# Tuning a minibinder against a Butyricicoccus S-layer homology protein

The starting design is a 79-residue helical minibinder that lays its second helix across a largely hydrophobic face of the target, an S-layer homology domain-containing protein from Butyricicoccus sp. AM05-1.

Target sequence: MTPYPRQWAKRKGHLRFPFLFELLPFPNITREQLAAMLYRYAGEPDGVADLSAYTDAGSVSAYAEKAVQWCVKNGILTGKTSSTLAPKATATRAECAAMLQRFAAL

Starting binder: MDFAKIFDDEFVKNIPSDATLFQVAYLGFILALLKYKTKEDKLEALEEIIEAVKIKNEKYKKLLDEAYEKFVEIVKEMQ

The two are predicted to dock like this:
Amino acid sequence: MTPYPRQWAKRKGHLRFPFLFELLPFPNITREQLAAMLYRYAGEPDGVADLSAYTDAGSVSAYAEKAVQWCVKNGILTGKTSSTLAPKATATRAECAAMLQRFAAL
Amino acid sequence: MDFAKIFDDEFVKNIPSDATLFQVAYLGFILALLKYKTKEDKLEALEEIIEAVKIKNEKYKKLLDEAYEKFVEIVKEMQ
Repeated sequence: MTPYPRQWAKRKGHLRFPFLFELLPFPNITREQLAAMLYRYAGEPDGVADLSAYTDAGSVSAYAEKAVQWCVKNGILTGKTSSTLAPKATATRAECAAMLQRFAAL
Repeated sequence: MDFAKIFDDEFVKNIPSDATLFQVAYLGFILALLKYKTKEDKLEALEEIIEAVKIKNEKYKKLLDEAYEKFVEIVKEMQ
């Protein structure tokens, strides 16, 4: 459970970061697609991570391999469980918010 | 930042629908607010994103234009 929804809820008279995500339709973007977007935003920097602990790392699409490794290395993308990345799973609004916030904090 | 490079054909071919491409662009608007510090830089980033993304479906074009206008209003109201 991410702390974002409650801590970032709209306050009277002010917009907060998580509120911007409440206006987004239910996401269809996958976790690897979001990683690829962020990687391109960063200028495709060098960075690799050892993904061998994740049993589903082989399911990452070729176009997203560098992006997923870079996002994992930088803590932007984390496992869905201790042993899975779930790169093809649809990112929830909370996951999108968390990944964008981590990316922006770099 | 070269937003046209982010939304080039190589990336877009891996985004299966205009609905998803709209969502990618929408997330880009949020990133502009997070990444850039001044109103002027935020507005410039929003404009570059809307100009770079090429959505063919008229429904999603309209939704993106509406989202763009709302984000512009949000930035103009910032302190």

Binder helix 2 runs from the target's 25–29 loop toward target F103 and A104. The binder's N-terminal loop and helix 1 lie near target Q33, R40 and Y41, while helix 4 reaches target L15 and L20.

All structures and binding outcomes here are computed rather than measured. Each design mutates the parent, meaning the best binder so far, and is compared with it.

## Helix 1

The first mutation is V12L, at a helix 1 position with no consistent target contact. The modelled interaction gets stronger, and L12 is carried forward. The leucine stays clear of the target too, while binder K5 loses its backbone hydrogen bond to target R40. The contacts don't explain the gain, though better packing within the binder is possible.

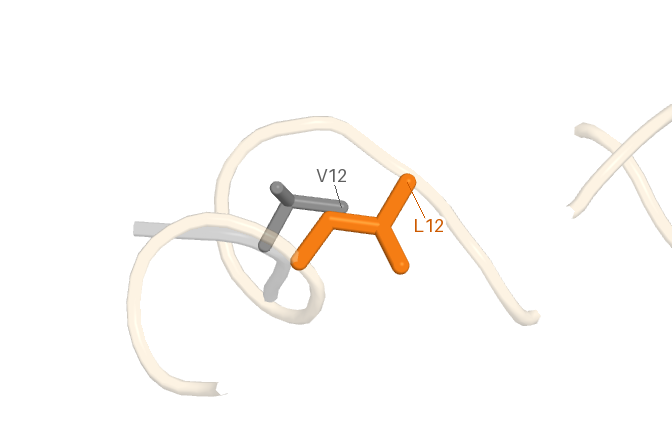
V12L, with no target residue near enough to draw; close-ups show the old side chain in gray, the new one in orange and target residues in blue. Throughout, dashed lines are the polar contacts of just the one model drawn; the discussion ignores those that don't recur across predictions.

E10D shortens a glutamate that forms a salt bridge with target R40. The result is a weaker modelled interaction, so E10 stays. D10 only grazes the arginine, although the K5 hydrogen bond returns. Aspartate has the same charge but one less methylene, and probably lacks the reach.

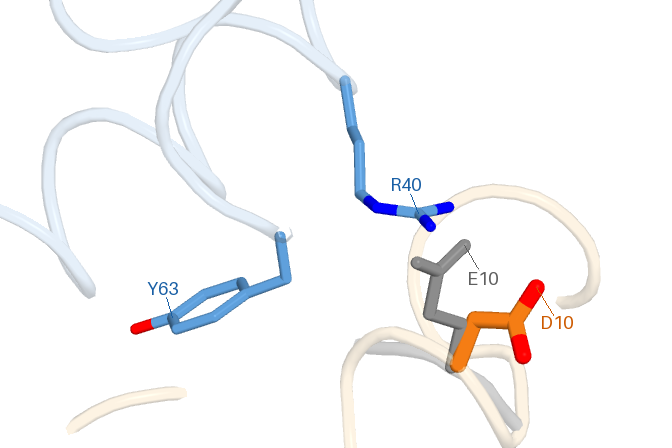
E10D beside target R40 and Y63.

## The edges of helices 2 and 4

A19H/F71V changes a helix 2 alanine that brushes target N28 and a helix 4 phenylalanine that rests on target L20. The modelled interaction gets much weaker. H19 packs against N28 and binder T20 hydrogen-bonds to it, but V71 loses hold of the target and binder L27 leaves target F21. Removing the aromatic ring is a plausible cause, though the mutations aren't tested separately.

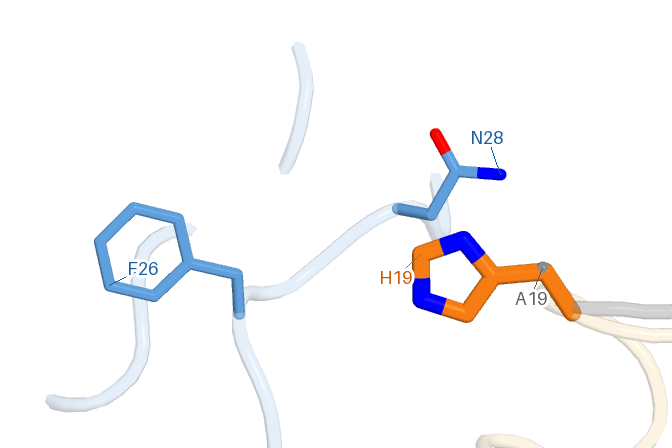
A19H near target F26 and N28.

F22D/K35F alters both ends of helix 2, where F22 lies against target P25 and K35 against target Y41. This design is far weaker in the model, and no reliable bound arrangement emerges. Aspartate may be a poor partner for proline, or the rigid phenylalanine may not fit where a flexible lysine did.

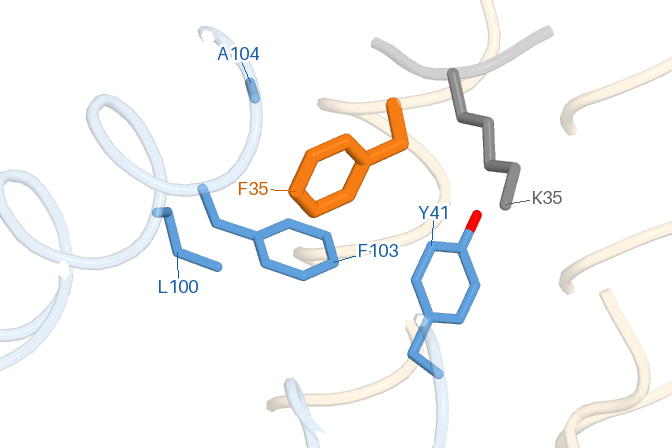
K35F with target Y41, L100, F103 and A104.

Next comes N14S/K70Y. In helix 1, N14 makes a backbone hydrogen bond to target Q33 and leans on target Y63; in helix 4, K70 just skims target L23. Again the modelled interaction weakens sharply. S14 keeps the asparagine's contacts, and Y70 gains target W8, A9, L15 and L20. However, binder T20 stops packing on target I29, and binder Q23 loses its hydrogen bond to that residue's backbone. The tyrosine may gain its contacts at the cost of shifting helix 2, but the serine can't be ruled out.

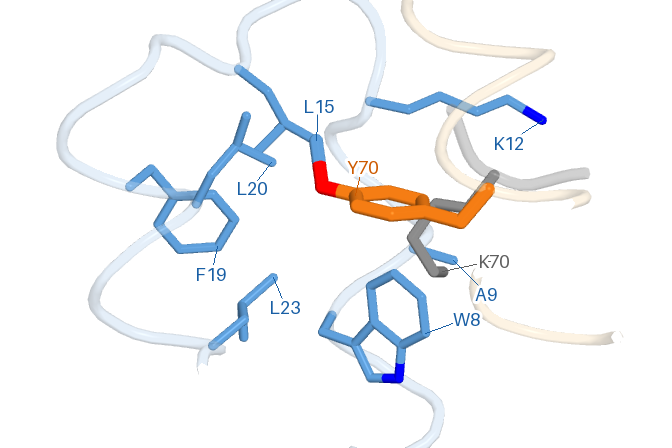
K70Y among target W8, A9, L15, L20 and L23.

## Around target R40 and Y41

F3L/K59E combines a change in the N-terminal loop, where F3 sits on target Y41, with a charge reversal at a helix 4 position that has no lasting target contact. The modelled interaction strengthens, and both mutations join the parent. L3 still meets Y41, and E59 stays off the interface. Binder F7 now packs on Y41 and binder K35 hydrogen-bonds to its backbone, while binder V24 loses target M37. The smaller leucine may let its neighbours settle around the tyrosine, although the charge change could also contribute.

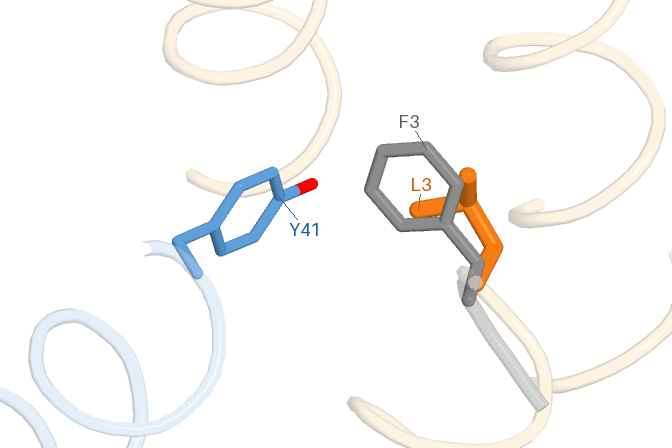
F3L next to target Y41.

L31F/A32M enlarges adjacent helix 2 residues. L31 nestles among target M37, L38, Y41, L100 and F103, and A32 lightly touches Y41. The modelled interaction becomes much weaker, with no dependable placement of the binder. Crowding is a reasonable guess, since the pocket may suit leucine's size and shape and the methionine adds bulk right beside it.

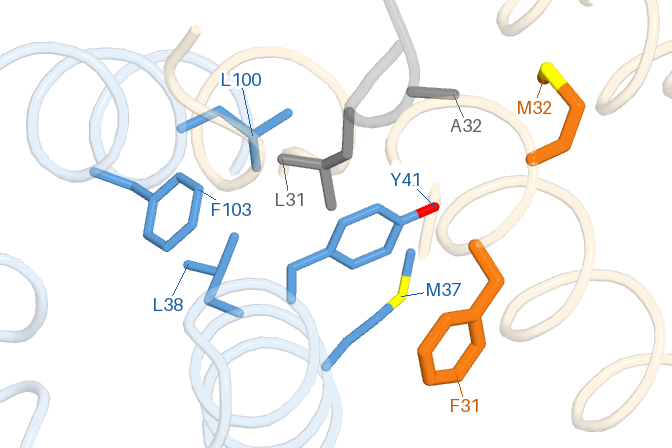
L31F/A32M overlaid on the parent's pose, with target M37, L38, Y41, L100 and F103.

I6N/E10N replaces a loop isoleucine lying across target R40 and Y41, along with the helix 1 glutamate, which in this parent rests on target Y63. Modelled binding falls steeply, and the complex is too uncertain to read contacts from. N6 offers less nonpolar surface, while N10 is neutral and, like the earlier aspartate, short. Either could undermine this patch.

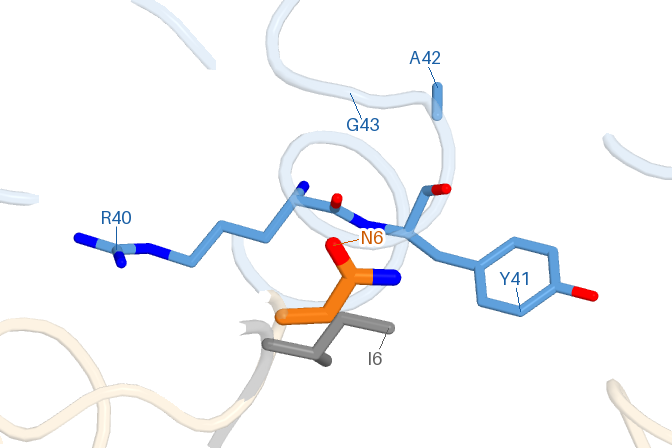
I6N beside target R40 and Y41.

## Along helix 2 and its neighbours

Q23E/G28L makes two changes on the binding face of helix 2. Q23 packs along target P25, P27 and N28 and hydrogen-bonds to the backbone of target F26, N28 and I29. G28 offers only a backbone hydrogen bond to target Y41. The modelled interaction gets stronger, making this the new parent.

E23 keeps the backbone bonds to N28 and I29, adds a hydrogen bond to the N28 side chain and packs against F26. L28 lies against target M37 and Y41. Binder V24 regains M37, while binder F7 lets go of both M37 and Y41. Carboxylates accept hydrogen bonds well, and leucine can fill space that glycine leaves empty while also favoring a helix. Both explanations are plausible, and the credit can't be divided.

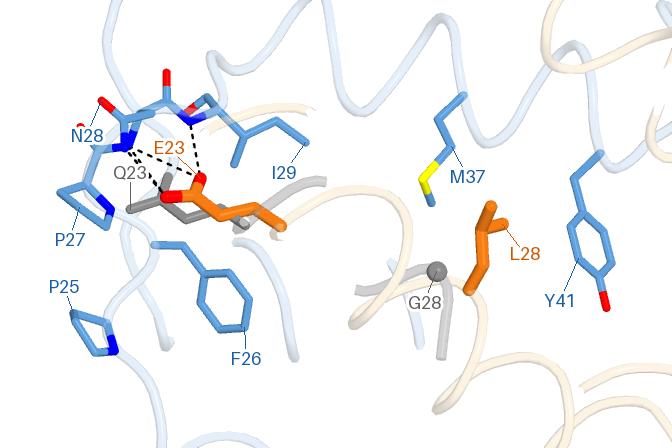
Q23E/G28L with the target's P25–I29 loop, M37 and Y41.

In F11E/L31G, the old helix 1 phenylalanine covers target A36, M37 and R40, and the leucine contacts target Y41, L100 and F103. The modelled interaction is far weaker, and the binder finds no convincing position. Both mutations remove hydrophobic bulk, and glycine may also loosen helix 2. Any attraction between E11 and R40 apparently fails to compensate.

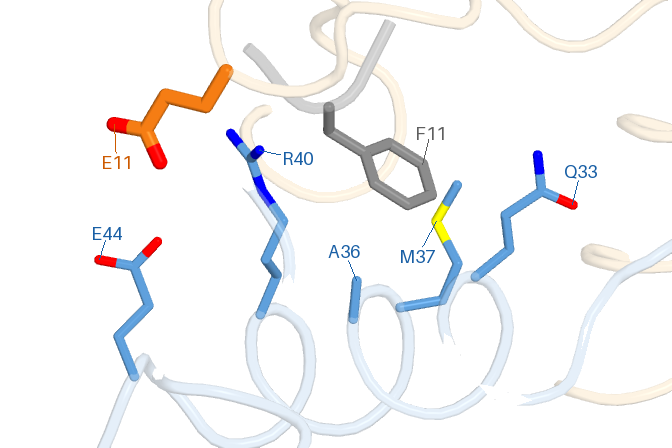
F11E near target Q33, A36, M37 and R40.

E77M changes a residue late in helix 4 that has no regular contact with the target. The modelled interaction is essentially unchanged, and the parent stands. M77 finds no partner either, which probably explains the indifference, despite some reshuffling of helix 2 contacts around target residues 23–28.

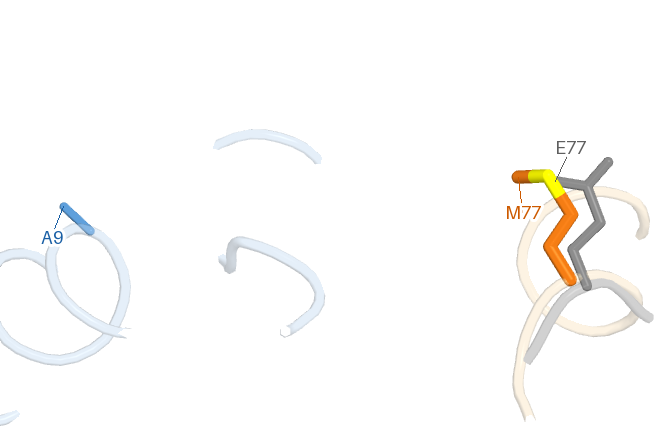
E77M with target A9 nearby.

L27G/I30A trims the middle of helix 2. L27 touches target F21, F26, M37, C96 and L100, while I30 touches target F17, L20, F21 and L100. The modelled interaction gets weaker. G27 scarcely reaches F21 and L100, and A30 holds on to F17 and F21 only. Lost hydrophobic packing is the likely cost, although this pair hurts less than the one containing L31G.

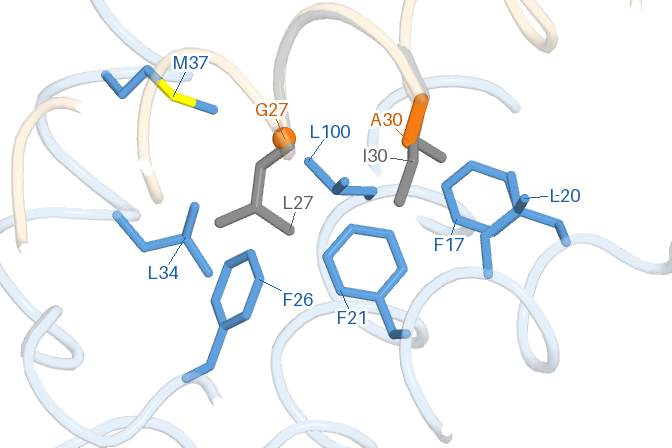
L27G/I30A facing target F17, L20, F21, F26, M37 and L100.

## The rim near target Q33, F17 and L20

I15V removes a carbon from the loop residue after helix 1 that rests on target Q33. Modelled binding stays about level, so I15 is retained. Valine still packs on Q33, suggesting that either branched side chain is enough.

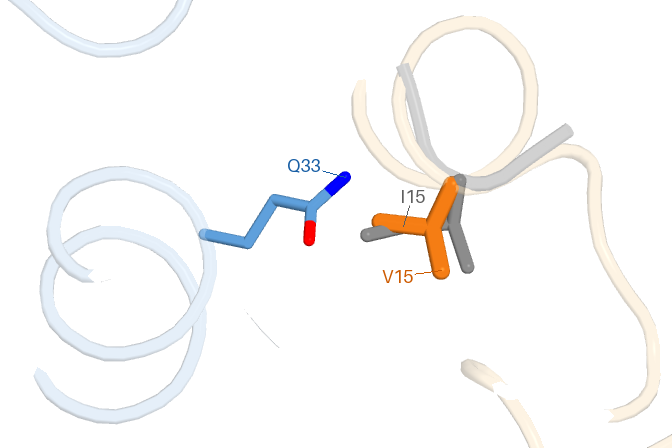
I15V against target Q33.

L34F/A67T changes a helix 2 leucine contacting target F17 and A104 and a helix 4 alanine just within reach of target Y4. The modelled interaction hardly moves, and neither mutation is kept. F34 retains F17 and trades A104 for target W8, which binder K70 no longer contacts. T67 has no persistent partner. This looks like an even exchange of contacts.

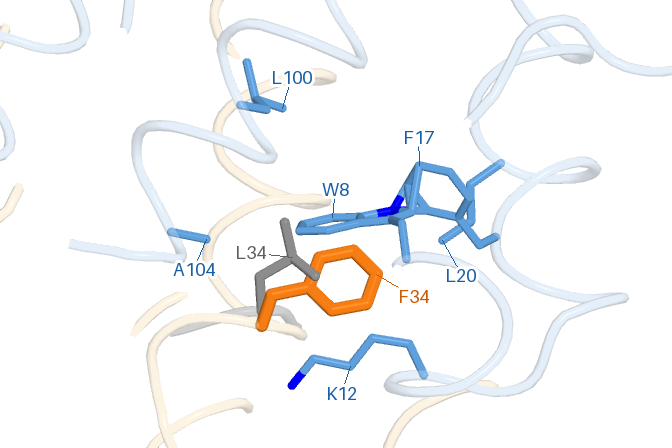
L34F with target W8, F17, L100 and A104.

L33M swaps a helix 2 leucine that only brushes target L20 in the parent. There is no clear change in the modelled interaction, so L33 remains. Methionine packs more fully on L20, but binder L27 loses target F26 and other contacts near that loop rearrange. The gains and losses may cancel.

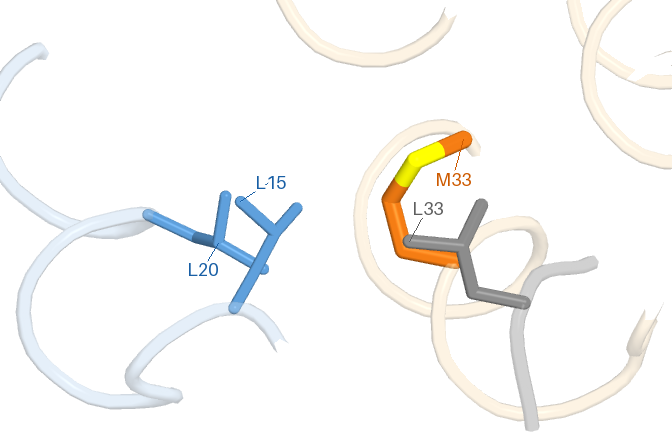
L33M near target L15 and L20.

L31N/E66S puts polar side chains in place of the leucine against target Y41, L100 and F103 and a helix 4 glutamate that grazes target Y4. The modelled interaction weakens greatly. N31 keeps only F103, and S66 makes no stable contact. An amide is poorly suited to this nonpolar pocket, so L31N is the likelier cause, though it isn't isolated.

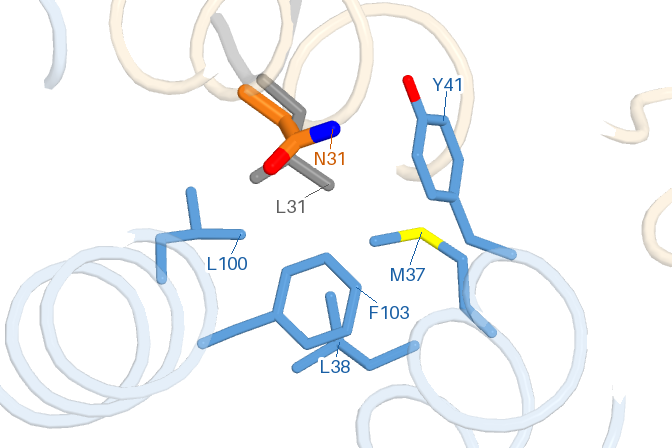
L31N among target M37, L38, Y41, L100 and F103.

## What this target wants

The best design carries F3L/V12L/Q23E/G28L/K59E. Its modelled interaction is much stronger than the starting design's, and its interface is predicted with confidence.

Final binder: MDLAKIFDDEFLKNIPSDATLFEVAYLLFILALLKYKTKEDKLEALEEIIEAVKIKNEEYKKLLDEAYEKFVEIVKEMQ

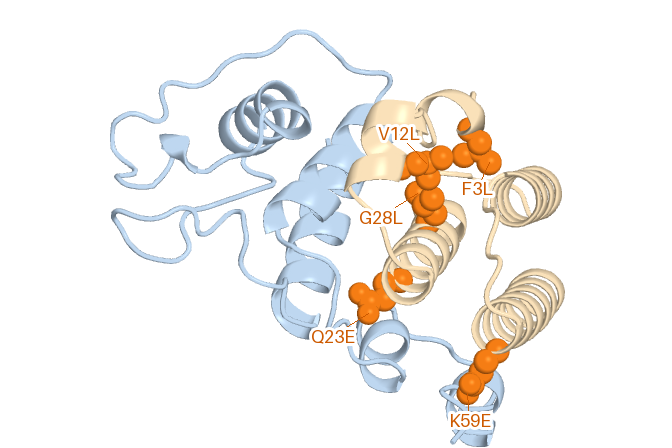
The final complex, with the target in pale blue, the binder in pale orange and side chains that differ from the start as orange spheres.

The predictions favor a continuous aliphatic stripe on binder helix 2. L27 and I30 cover the patch around target F21 and L100, L28 meets target M37 and Y41, and L31 sits between target Y41, L100 and F103. Designs with phenylalanine, glycine or asparagine at 31 all fare much worse, though each carries a second mutation.

Beside that stripe, the models favor hydrogen-bond acceptors at binder position 23, facing target N28 and I29. Around target R40 they favor hydrophobic cover from binder I6 and F11, plus salt bridges from binder D8 and E10, with glutamate's full length at 10. Binder F71 against target L20 also seems worth keeping.

Binder positions 15, 33, 34 and 77 tolerate the nonpolar replacements tried, without predicted benefit. The changes to avoid are those that hollow out, crowd or add polarity to the hydrophobic centre, and extra contacts at the rim are no guarantee of stronger predicted binding.